The target was 2-amino-4-hydroxy-6-hydroxymethyldihydropteridine pyrophosphokinase from Bacteroidota, an enzyme of folate biosynthesis. Its site ran across short strands, neighbouring loops and the start of a helix, mixing acidic side chains with nonpolar patches.

Target sequence: MNTAYLLTGGNMGNRAFHLQQAEQYIQQYCGEIVCSSSIYETAAWGFTDQPAFYNQALELKTMLSPDQLMRKLLEIELEMGRIRTQKMGPRIIDLDILLIDDLIIETELLSVPHPALPDRRFALMPLAEIAPLLMHPIEGKTITALLDACTDSLNVQKK

Starting binder sequence: MSMEEEAEMKYRRFSRYSKIATRGFPREERERLLIANARRYLPPEIAEIFIRILEEKEREERR

A model of the two together, with the target as the first chain:
Amino acid sequence: MNTAYLLTGGNMGNRAFHLQQAEQYIQQYCGEIVCSSSIYETAAWGFTDQPAFYNQALELKTMLSPDQLMRKLLEIELEMGRIRTQKMGPRIIDLDILLIDDLIIETELLSVPHPALPDRRFALMPLAEIAPLLMHPIEGKTITALLDACTDSLNVQKK
Amino acid sequence: MSMEEEAEMKYRRFSRYSKIATRGFPREERERLLIANARRYLPPEIAEIFIRILEEKEREERR
């Protein structure tokens, strides 16, 4: 039994509905969702046509191994009709693993803790809502401390 | 910050995490995993610069 911290996100169509749908798939196939953050919106830049992203953090109790969990998340993305028109373009859903307990793992499928987490305000804000005192096993800081030190300039707002 | 500077910063963190996570792995396997994770987690342009930095660092360690 592991506690995994996930980030869901998307910027296509009914974003809140897609996040809710992803949460239902995760509960069905991956384990018990113990806590969900508020939804956070990354404000659109003035010159971009892309819709703002919604992000949400989830605390999941799972019997799946890290690789099994990642495979299930990829299958859920596929099931929900992820469209790859651009590598970093609009997506119906993105599912990421941010941390799993105090594990430090690298495989062909994932790196845990997520190596970009300290740079991403859109991940740190929802994670700090549900796990403010969680210690990052490599950085040796709480999620709140990582958020305070984050230099990401993107505007992220709780919905 | 330039894309090169961003890629160098990402390289330093990803490498630090990887060295901890893959302690005891053969060097070639660690390099392959680092490349795979850069492509998974970074924008394509940043990932390609990252990979070039990695290849340069591996070449230097052969000295």

The binder had 63 residues, and every residue numbered higher than that here belongs to the target. Its helix 1 ran from target Asp119, past Pro115 and Glu139, to Ile104 and Glu106, while helix 2 lay along Glu106 to Ser111. All structures and outcomes came from computational prediction, and none was measured. Each design was built on and compared with the incumbent, the best design up to that point.

Where R16H+T22Q was made, predicted affinity slipped. In helix 1, Arg16 had formed a salt bridge with target Glu139, whereas the shorter, mostly neutral histidine only grazed Ile138. Gln22 packed on Glu106 as threonine had and added a hydrogen bond to its backbone. Binder Asn37 gained a bond to Glu106, but it and Arg40 lost bonds to the backbone of Thr107, Ser111 and Leu109. Either that shift or the missing charge pair could explain the decline.

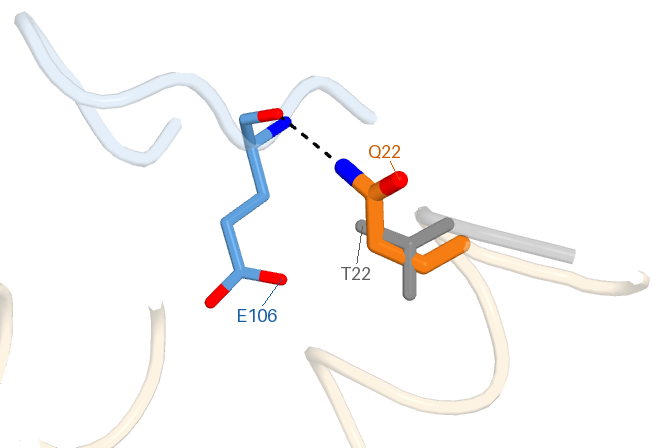
T22Q is shown beside target Glu106, with the old side chain gray, the new one orange and target residues blue. Here and below, any dashes link polar atoms that lie close in one sampled model; the description keeps to bonds found in a majority of the models.

F14R+L34P was predicted to bind far more loosely, and no reliable complex emerged. Phe14 in helix 1 had rested on target Pro115, a nonpolar surface poorly suited to a charged arginine. Leu34 had hardly reached Glu106, but proline lacks the amide hydrogen that a helix needs and may have disrupted helix 2.

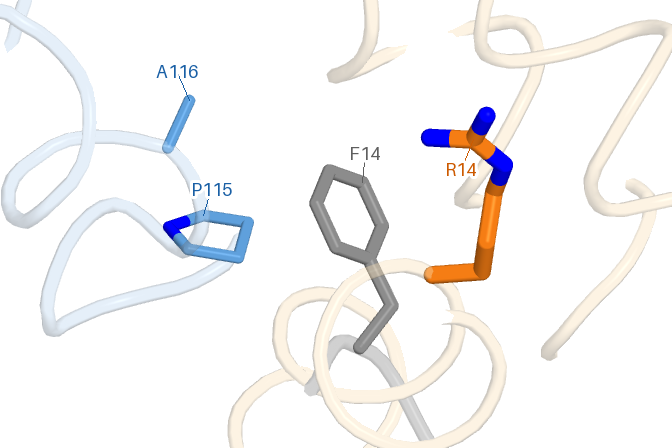
F14R is shown near target Pro115 and Ala116, with the variant overlaid on the earlier pose.

A21V+R32N rendered the binder much less potent in the prediction, leaving its placement uncertain. Ala21 in helix 1 had sat against target Ile104, Ile105 and Glu106, where a branched valine may not fit. In helix 2, the short, neutral Asn32 could not reproduce the salt bridge from Arg32 to Glu108.

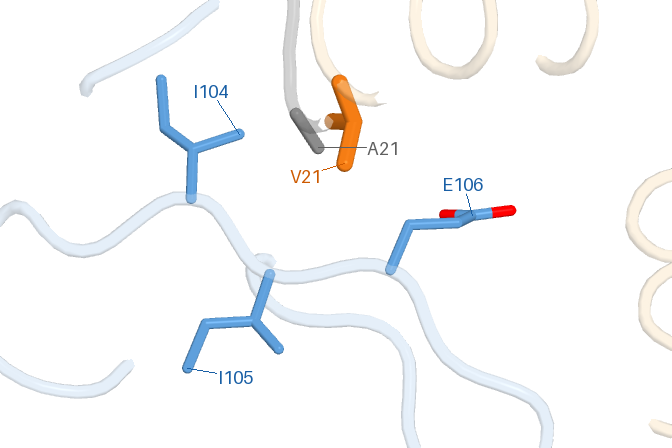
A21V is shown with target Ile104, Ile105 and Glu106.

With F14M+S18K, computed affinity fell steeply and the binder had no dependable pose. Methionine replaced the flat ring on target Pro115 with a flexible chain. One helical turn along, Ser18 had hydrogen bonded to Glu106. Lysine complemented that residue in charge, but may have been too long for the space.

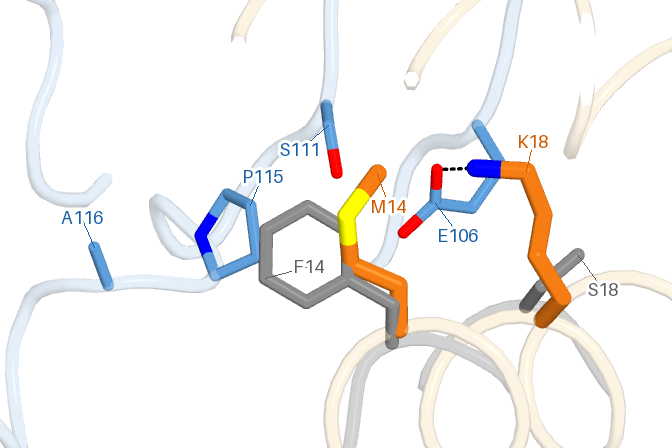
S18K and F14M are shown with target Glu106, Ser111, Pro115 and Ala116.

M9K+A38G was predicted to bind more tightly and became the incumbent. Met9 in helix 1 had made no lasting contact, while Lys9 formed a salt bridge with target Asp119, already the partner of binder Lys10 and Arg13. Position 38 in helix 2 had no stable contact before or after. Extra positive charge beside the aspartate was the likelier cause, although the glycine was not tested separately.

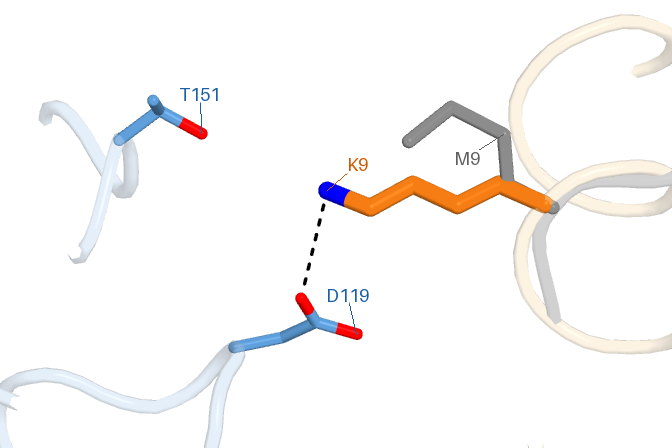
M9K is shown with target Asp119 and Thr151.

A21Y+N37W left the binder far weaker by prediction, without a credible docked position. Ala21 had fitted against target Ile104 to Glu106, and Asn37 in helix 2 had packed on Glu106. Both were compact residues close to the target's strand, so either large ring could have held the helices away from it.

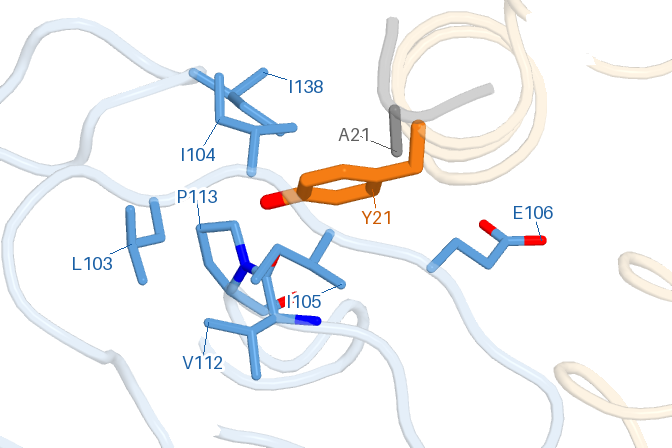
A21Y, overlaid on the earlier pose, is shown among target Leu103 to Glu106, Val112, Pro113 and Ile138.

Where K10Y+F14W+R16M+T22H was made, predicted affinity dropped sharply and the binding mode became unresolved. These helix 1 substitutions removed the charges with which Lys10 and Arg16 had paired with target Asp119 and Glu139. They also put larger side chains where Phe14 had met Pro115 and Thr22 had met Glu106. The loss could not be assigned to any one of them.

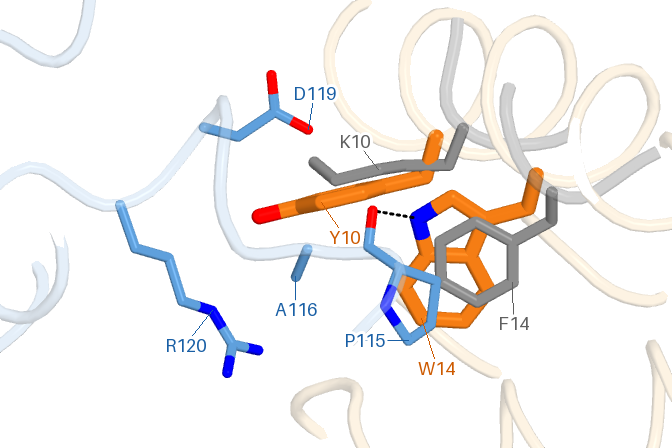
F14W and K10Y are shown with target Pro115, Ala116, Asp119 and Arg120.

M3P+F25R+I35L+A36L gave tighter modelled binding and took over as the incumbent. In the loop after helix 1, Phe25 had held no contact, but Arg25 donated a hydrogen bond to the backbone of target Glu106. In helix 2, Leu36 packed on Glu108, which alanine had not reached. Positions 3 and 35 remained off the interface. Binder Asn37 gained a bond to Ser111, while Ala21 lost its packing on Ile104 and Ile105, and Thr22 its packing on Glu106. The longer reach at 25 and 36 plausibly outweighed those losses.

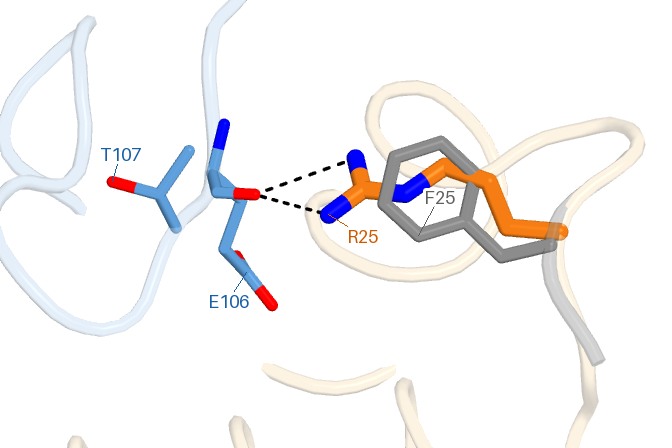
F25R is shown with target Glu106 and Thr107.

I20F+N37K made the binder much less potent in the model, which could not place it with confidence. Ile20 in helix 1 had packed on target Ile104, and a rigid phenyl ring may have fitted there less well. Asn37 had hydrogen bonded to Glu106 and Ser111. Lysine, despite the nearby acid, may have crowded that spot.

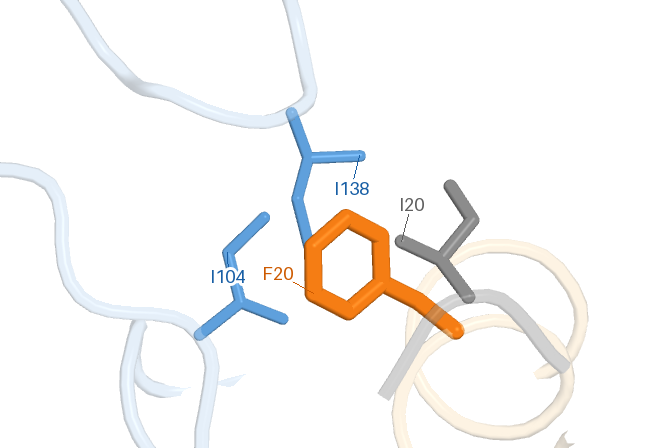
I20F is shown beside target Ile104 and Ile138, with the variant superposed on the earlier pose.

With L36M+Y41I, both in helix 2, predicted affinity was essentially preserved, and the incumbent stayed. Met36 packed on target Glu108 as leucine had. Ile41 kept the tyrosine's packing on His114 and Pro115 and the hydrogen bond from the binder's backbone to Arg120, suggesting that the ring was dispensable. Elsewhere, Ala21 regained Ile104 and Ile105 and Arg32 packed on Glu108, while Arg40 lost its bond to the Glu108 backbone.

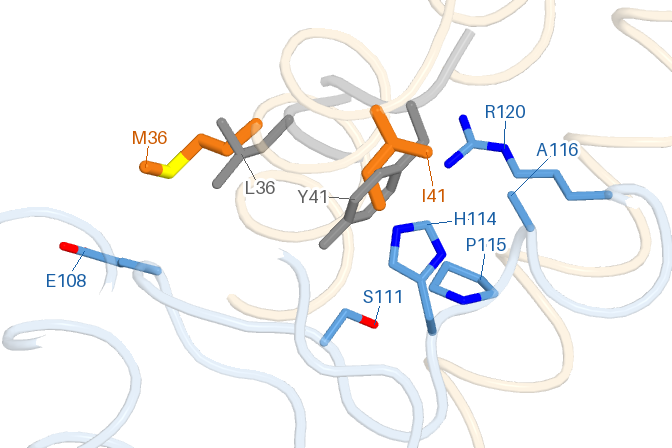
Y41I and L36M are shown with target Glu108, Ser111, His114 to Ala116 and Arg120.

Y17F+R40W was expected to bind far more loosely, and yielded no trustworthy pose. Tyr17 in helix 1 had packed among target Pro115, His136, Ile138 and Glu139 and hydrogen bonded to His136 and Glu139. Phenylalanine kept the ring but lacked the hydroxyl. In helix 2, a bulky tryptophan replaced the flexible Arg40, which had bonded to the backbone of Glu108. Both substitutions thus removed polar groups that had been in use.

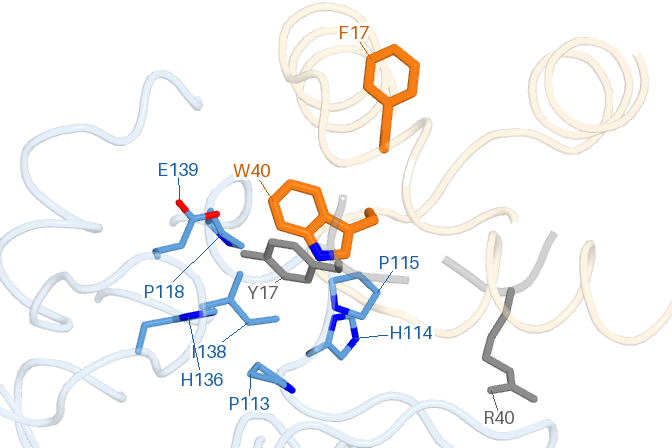
R40W and Y17F, overlaid on the earlier pose, are shown with target Pro113 to Pro115, Pro118, His136, Ile138 and Glu139.

R25M+L36I lowered the binder's predicted potency. Methionine could not donate the hydrogen bond that Arg25 had made to the target's Glu106 backbone, and it found no other lasting contact. Ile36 still packed on Glu108. Binder Asn37 lost its bond to Ser111, and new packing by Ala21 on Ile104 and Ile105 and by Arg40 on Leu109 apparently did not compensate.

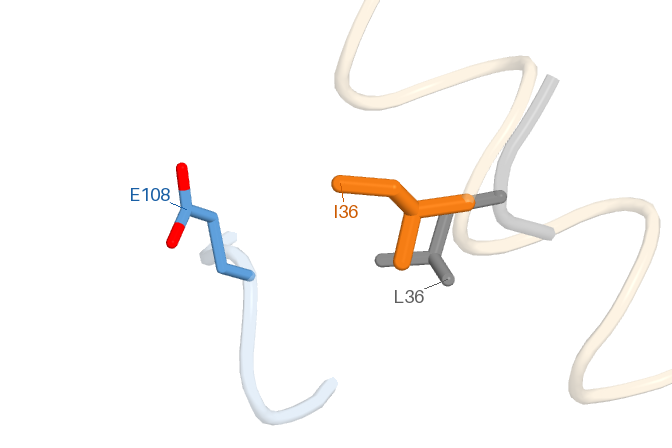
L36I is shown against target Glu108.

Where R25M+K57R was made, computed affinity also declined. Met25 again gave up the bond to the Glu106 backbone, although Thr22 resumed packing on that residue. Position 57 in helix 3 had no stable target contact as either lysine or arginine. Since R25M had now lost with different partners, one of them conservative and off the interface, Arg25 very likely contributed.

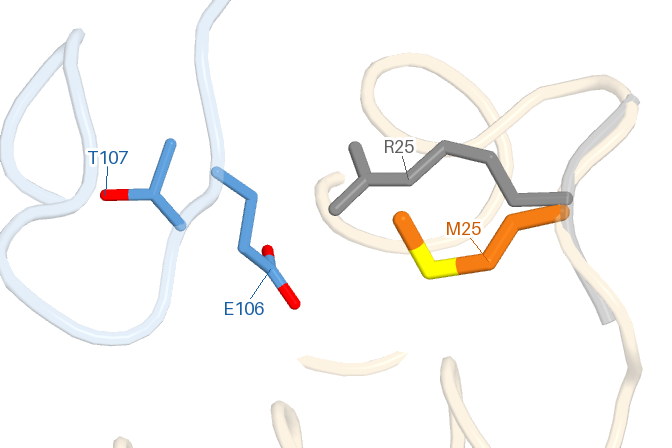
R25M is shown with target Glu106 and Thr107.

R13S+R32M was predicted to bind much more weakly, with no convincing arrangement on the target. Arg13 in helix 1 had both packed on target Pro118 and paired with Asp119, roles for which serine was too short and lacked the charge. Met32 kept some of arginine's length but could not form its salt bridge with Glu108. The pair therefore removed charge anchors from opposite ends of the site.

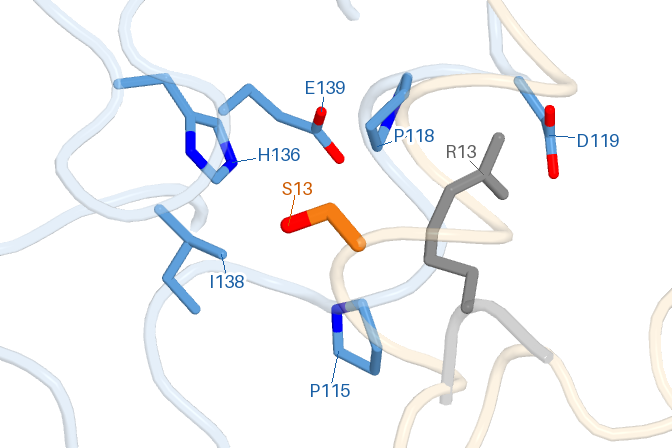
R13S, superposed on the earlier pose, is shown with target Pro115, Pro118, Asp119, His136, Ile138 and Glu139.

N37A+L54A rendered the binder more potent in the prediction and became the incumbent. Ala37 only brushed target Glu106 and Ser111, where asparagine had made hydrogen bonds, and Ser18 also lost its bond to Glu106. In exchange, Ala21 packed on Ile104 and Ile105 again, and Thr22 on Glu106. A smaller residue at 37 may have let the helices settle closer, consistent with the poor showing of tryptophan and lysine there. Position 54 in helix 3 had no lasting contact either way, but an indirect effect could not be excluded.

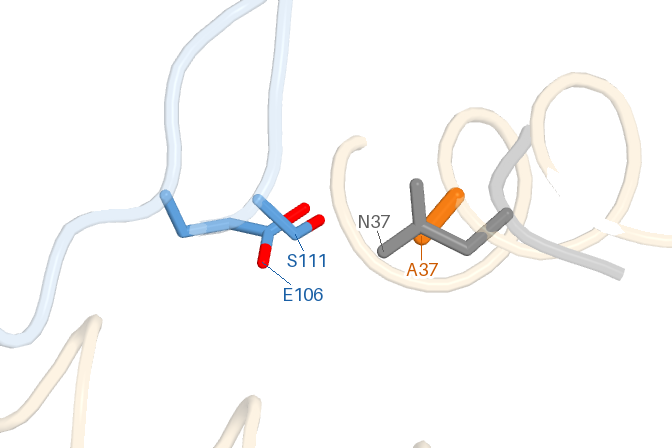
N37A is shown with target Glu106 and Ser111.

With F14L+R32Q, predicted affinity went down. Phe14 had by then covered both target Pro115 and Ala116, whereas the smaller leucine reached only Pro115. Gln32 lost the salt bridge with Glu108 and made no replacement contact, and the backbone of binder Tyr41 lost its bond to Arg120. Reduced nonpolar coverage and the missing charge could both have mattered.

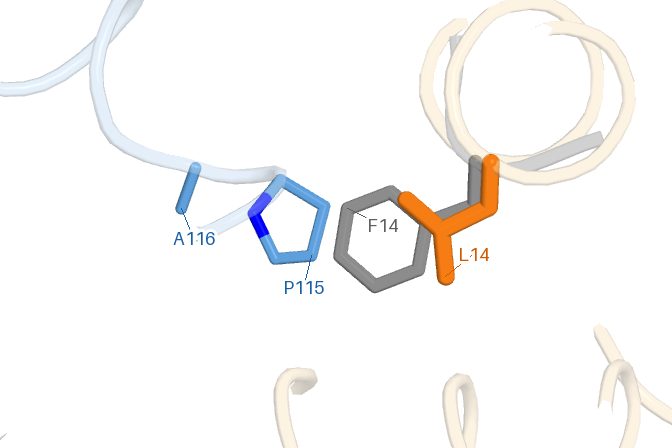
F14L is shown with target Pro115 and Ala116.

F14Y+L33M gave looser modelled binding. Tyr14 stayed on target Pro115 but lost Ala116, perhaps because its hydroxyl was awkward to accommodate. In helix 2, Met33 packed along Glu106, Thr107 and Glu108 just as leucine had. The contacts pointed toward position 14, but so small a change explained the result only in part.

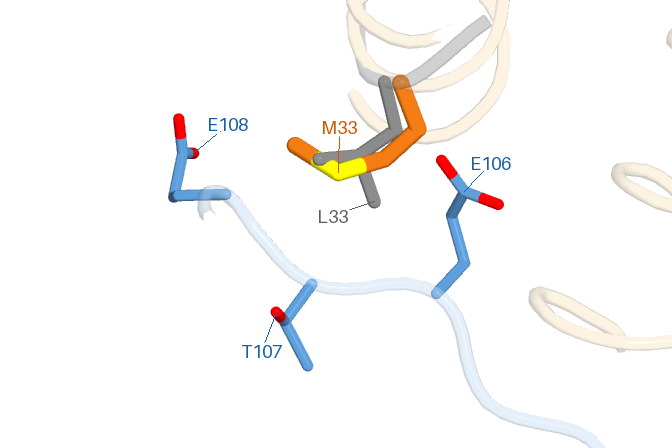
L33M is shown along target Glu106, Thr107 and Glu108.

F14Y+Y17F+A21S+L33F left the binder less potent by prediction. Tyr14 again missed target Ala116. Phe17 kept Pro115 and Ile138 and gained Pro113, but lost His136 and Glu139, including the hydrogen bond to the latter. Ser21 bonded to Glu106 while giving up Ile104 and Ile105, and Phe33 kept leucine's contacts.

Elsewhere, binder Arg16 and Ile20 engaged Ile138 and Tyr41 reached Ala116, but Lys9 lost Asp119, Ile20 lost Ile104 and Leu36 lost Glu108. The binder appeared to have shifted on the site. Because the complex was still resolved, Y17F did not necessarily abolish the pose, which cast more suspicion on R40W in the earlier pairing.

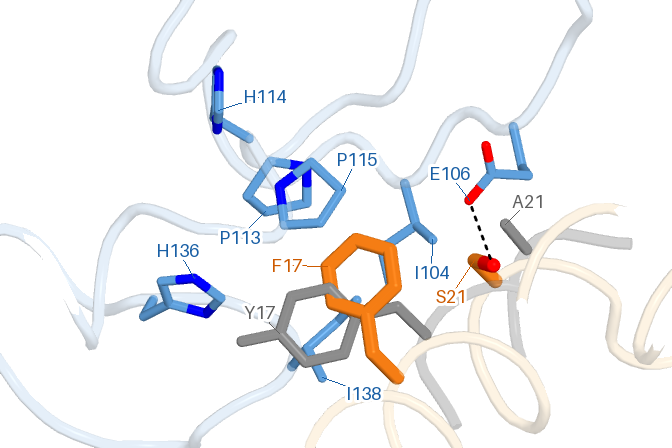
Y17F and A21S are shown with target Ile104, Glu106, Pro113 to Pro115, His136 and Ile138.

The best design overall was the incumbent established by N37A+L54A, carrying M3P+M9K+F25R+I35L+A36L+N37A+A38G+L54A relative to the start. It was predicted to bind far better than the starting binder, through a confidently modelled interface. That interface also included a bond from the backbone of binder Arg39 to target Lys87, and packing of binder Pro43 and Pro44 on Met88.

Final binder sequence: MSPEEEAEKKYRRFSRYSKIATRGRPREERERLLLLAGRRYLPPEIAEIFIRIAEEKEREERR

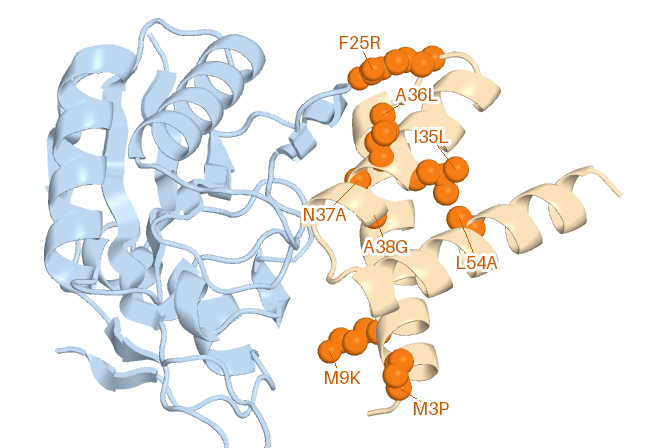
The final complex is shown with the target pale blue, the binder pale orange and side chains that differ from the start as orange spheres.

Taken together, the predictions favored a binder that met the target's acids with long, positive side chains: Lys9, Lys10 and Arg13 at Asp119, Arg16 at Glu139, and Arg32 at Glu108. They also favored arginines at 25 and 40 as donors to the target's backbone around Glu106 to Leu109. The preferred packing came from Phe14 on Pro115 and Ala116, Tyr17 with its hydroxyl toward Glu139, Ile20 on Ile104, and Leu33 and Leu36 along Glu106 to Glu108. Methionine at 36 and isoleucine at 41 were tolerated together.

Close to the target's strands the predictions favored small residues, namely Ser18, Ala21 and Ala37. They disfavored bulk at those positions, neutral replacements for the charge anchors, proline within helix 2, and every alternative tried for Phe14. Since substitutions always came in groups, these preferences remained inferences, with Arg25 among the best supported.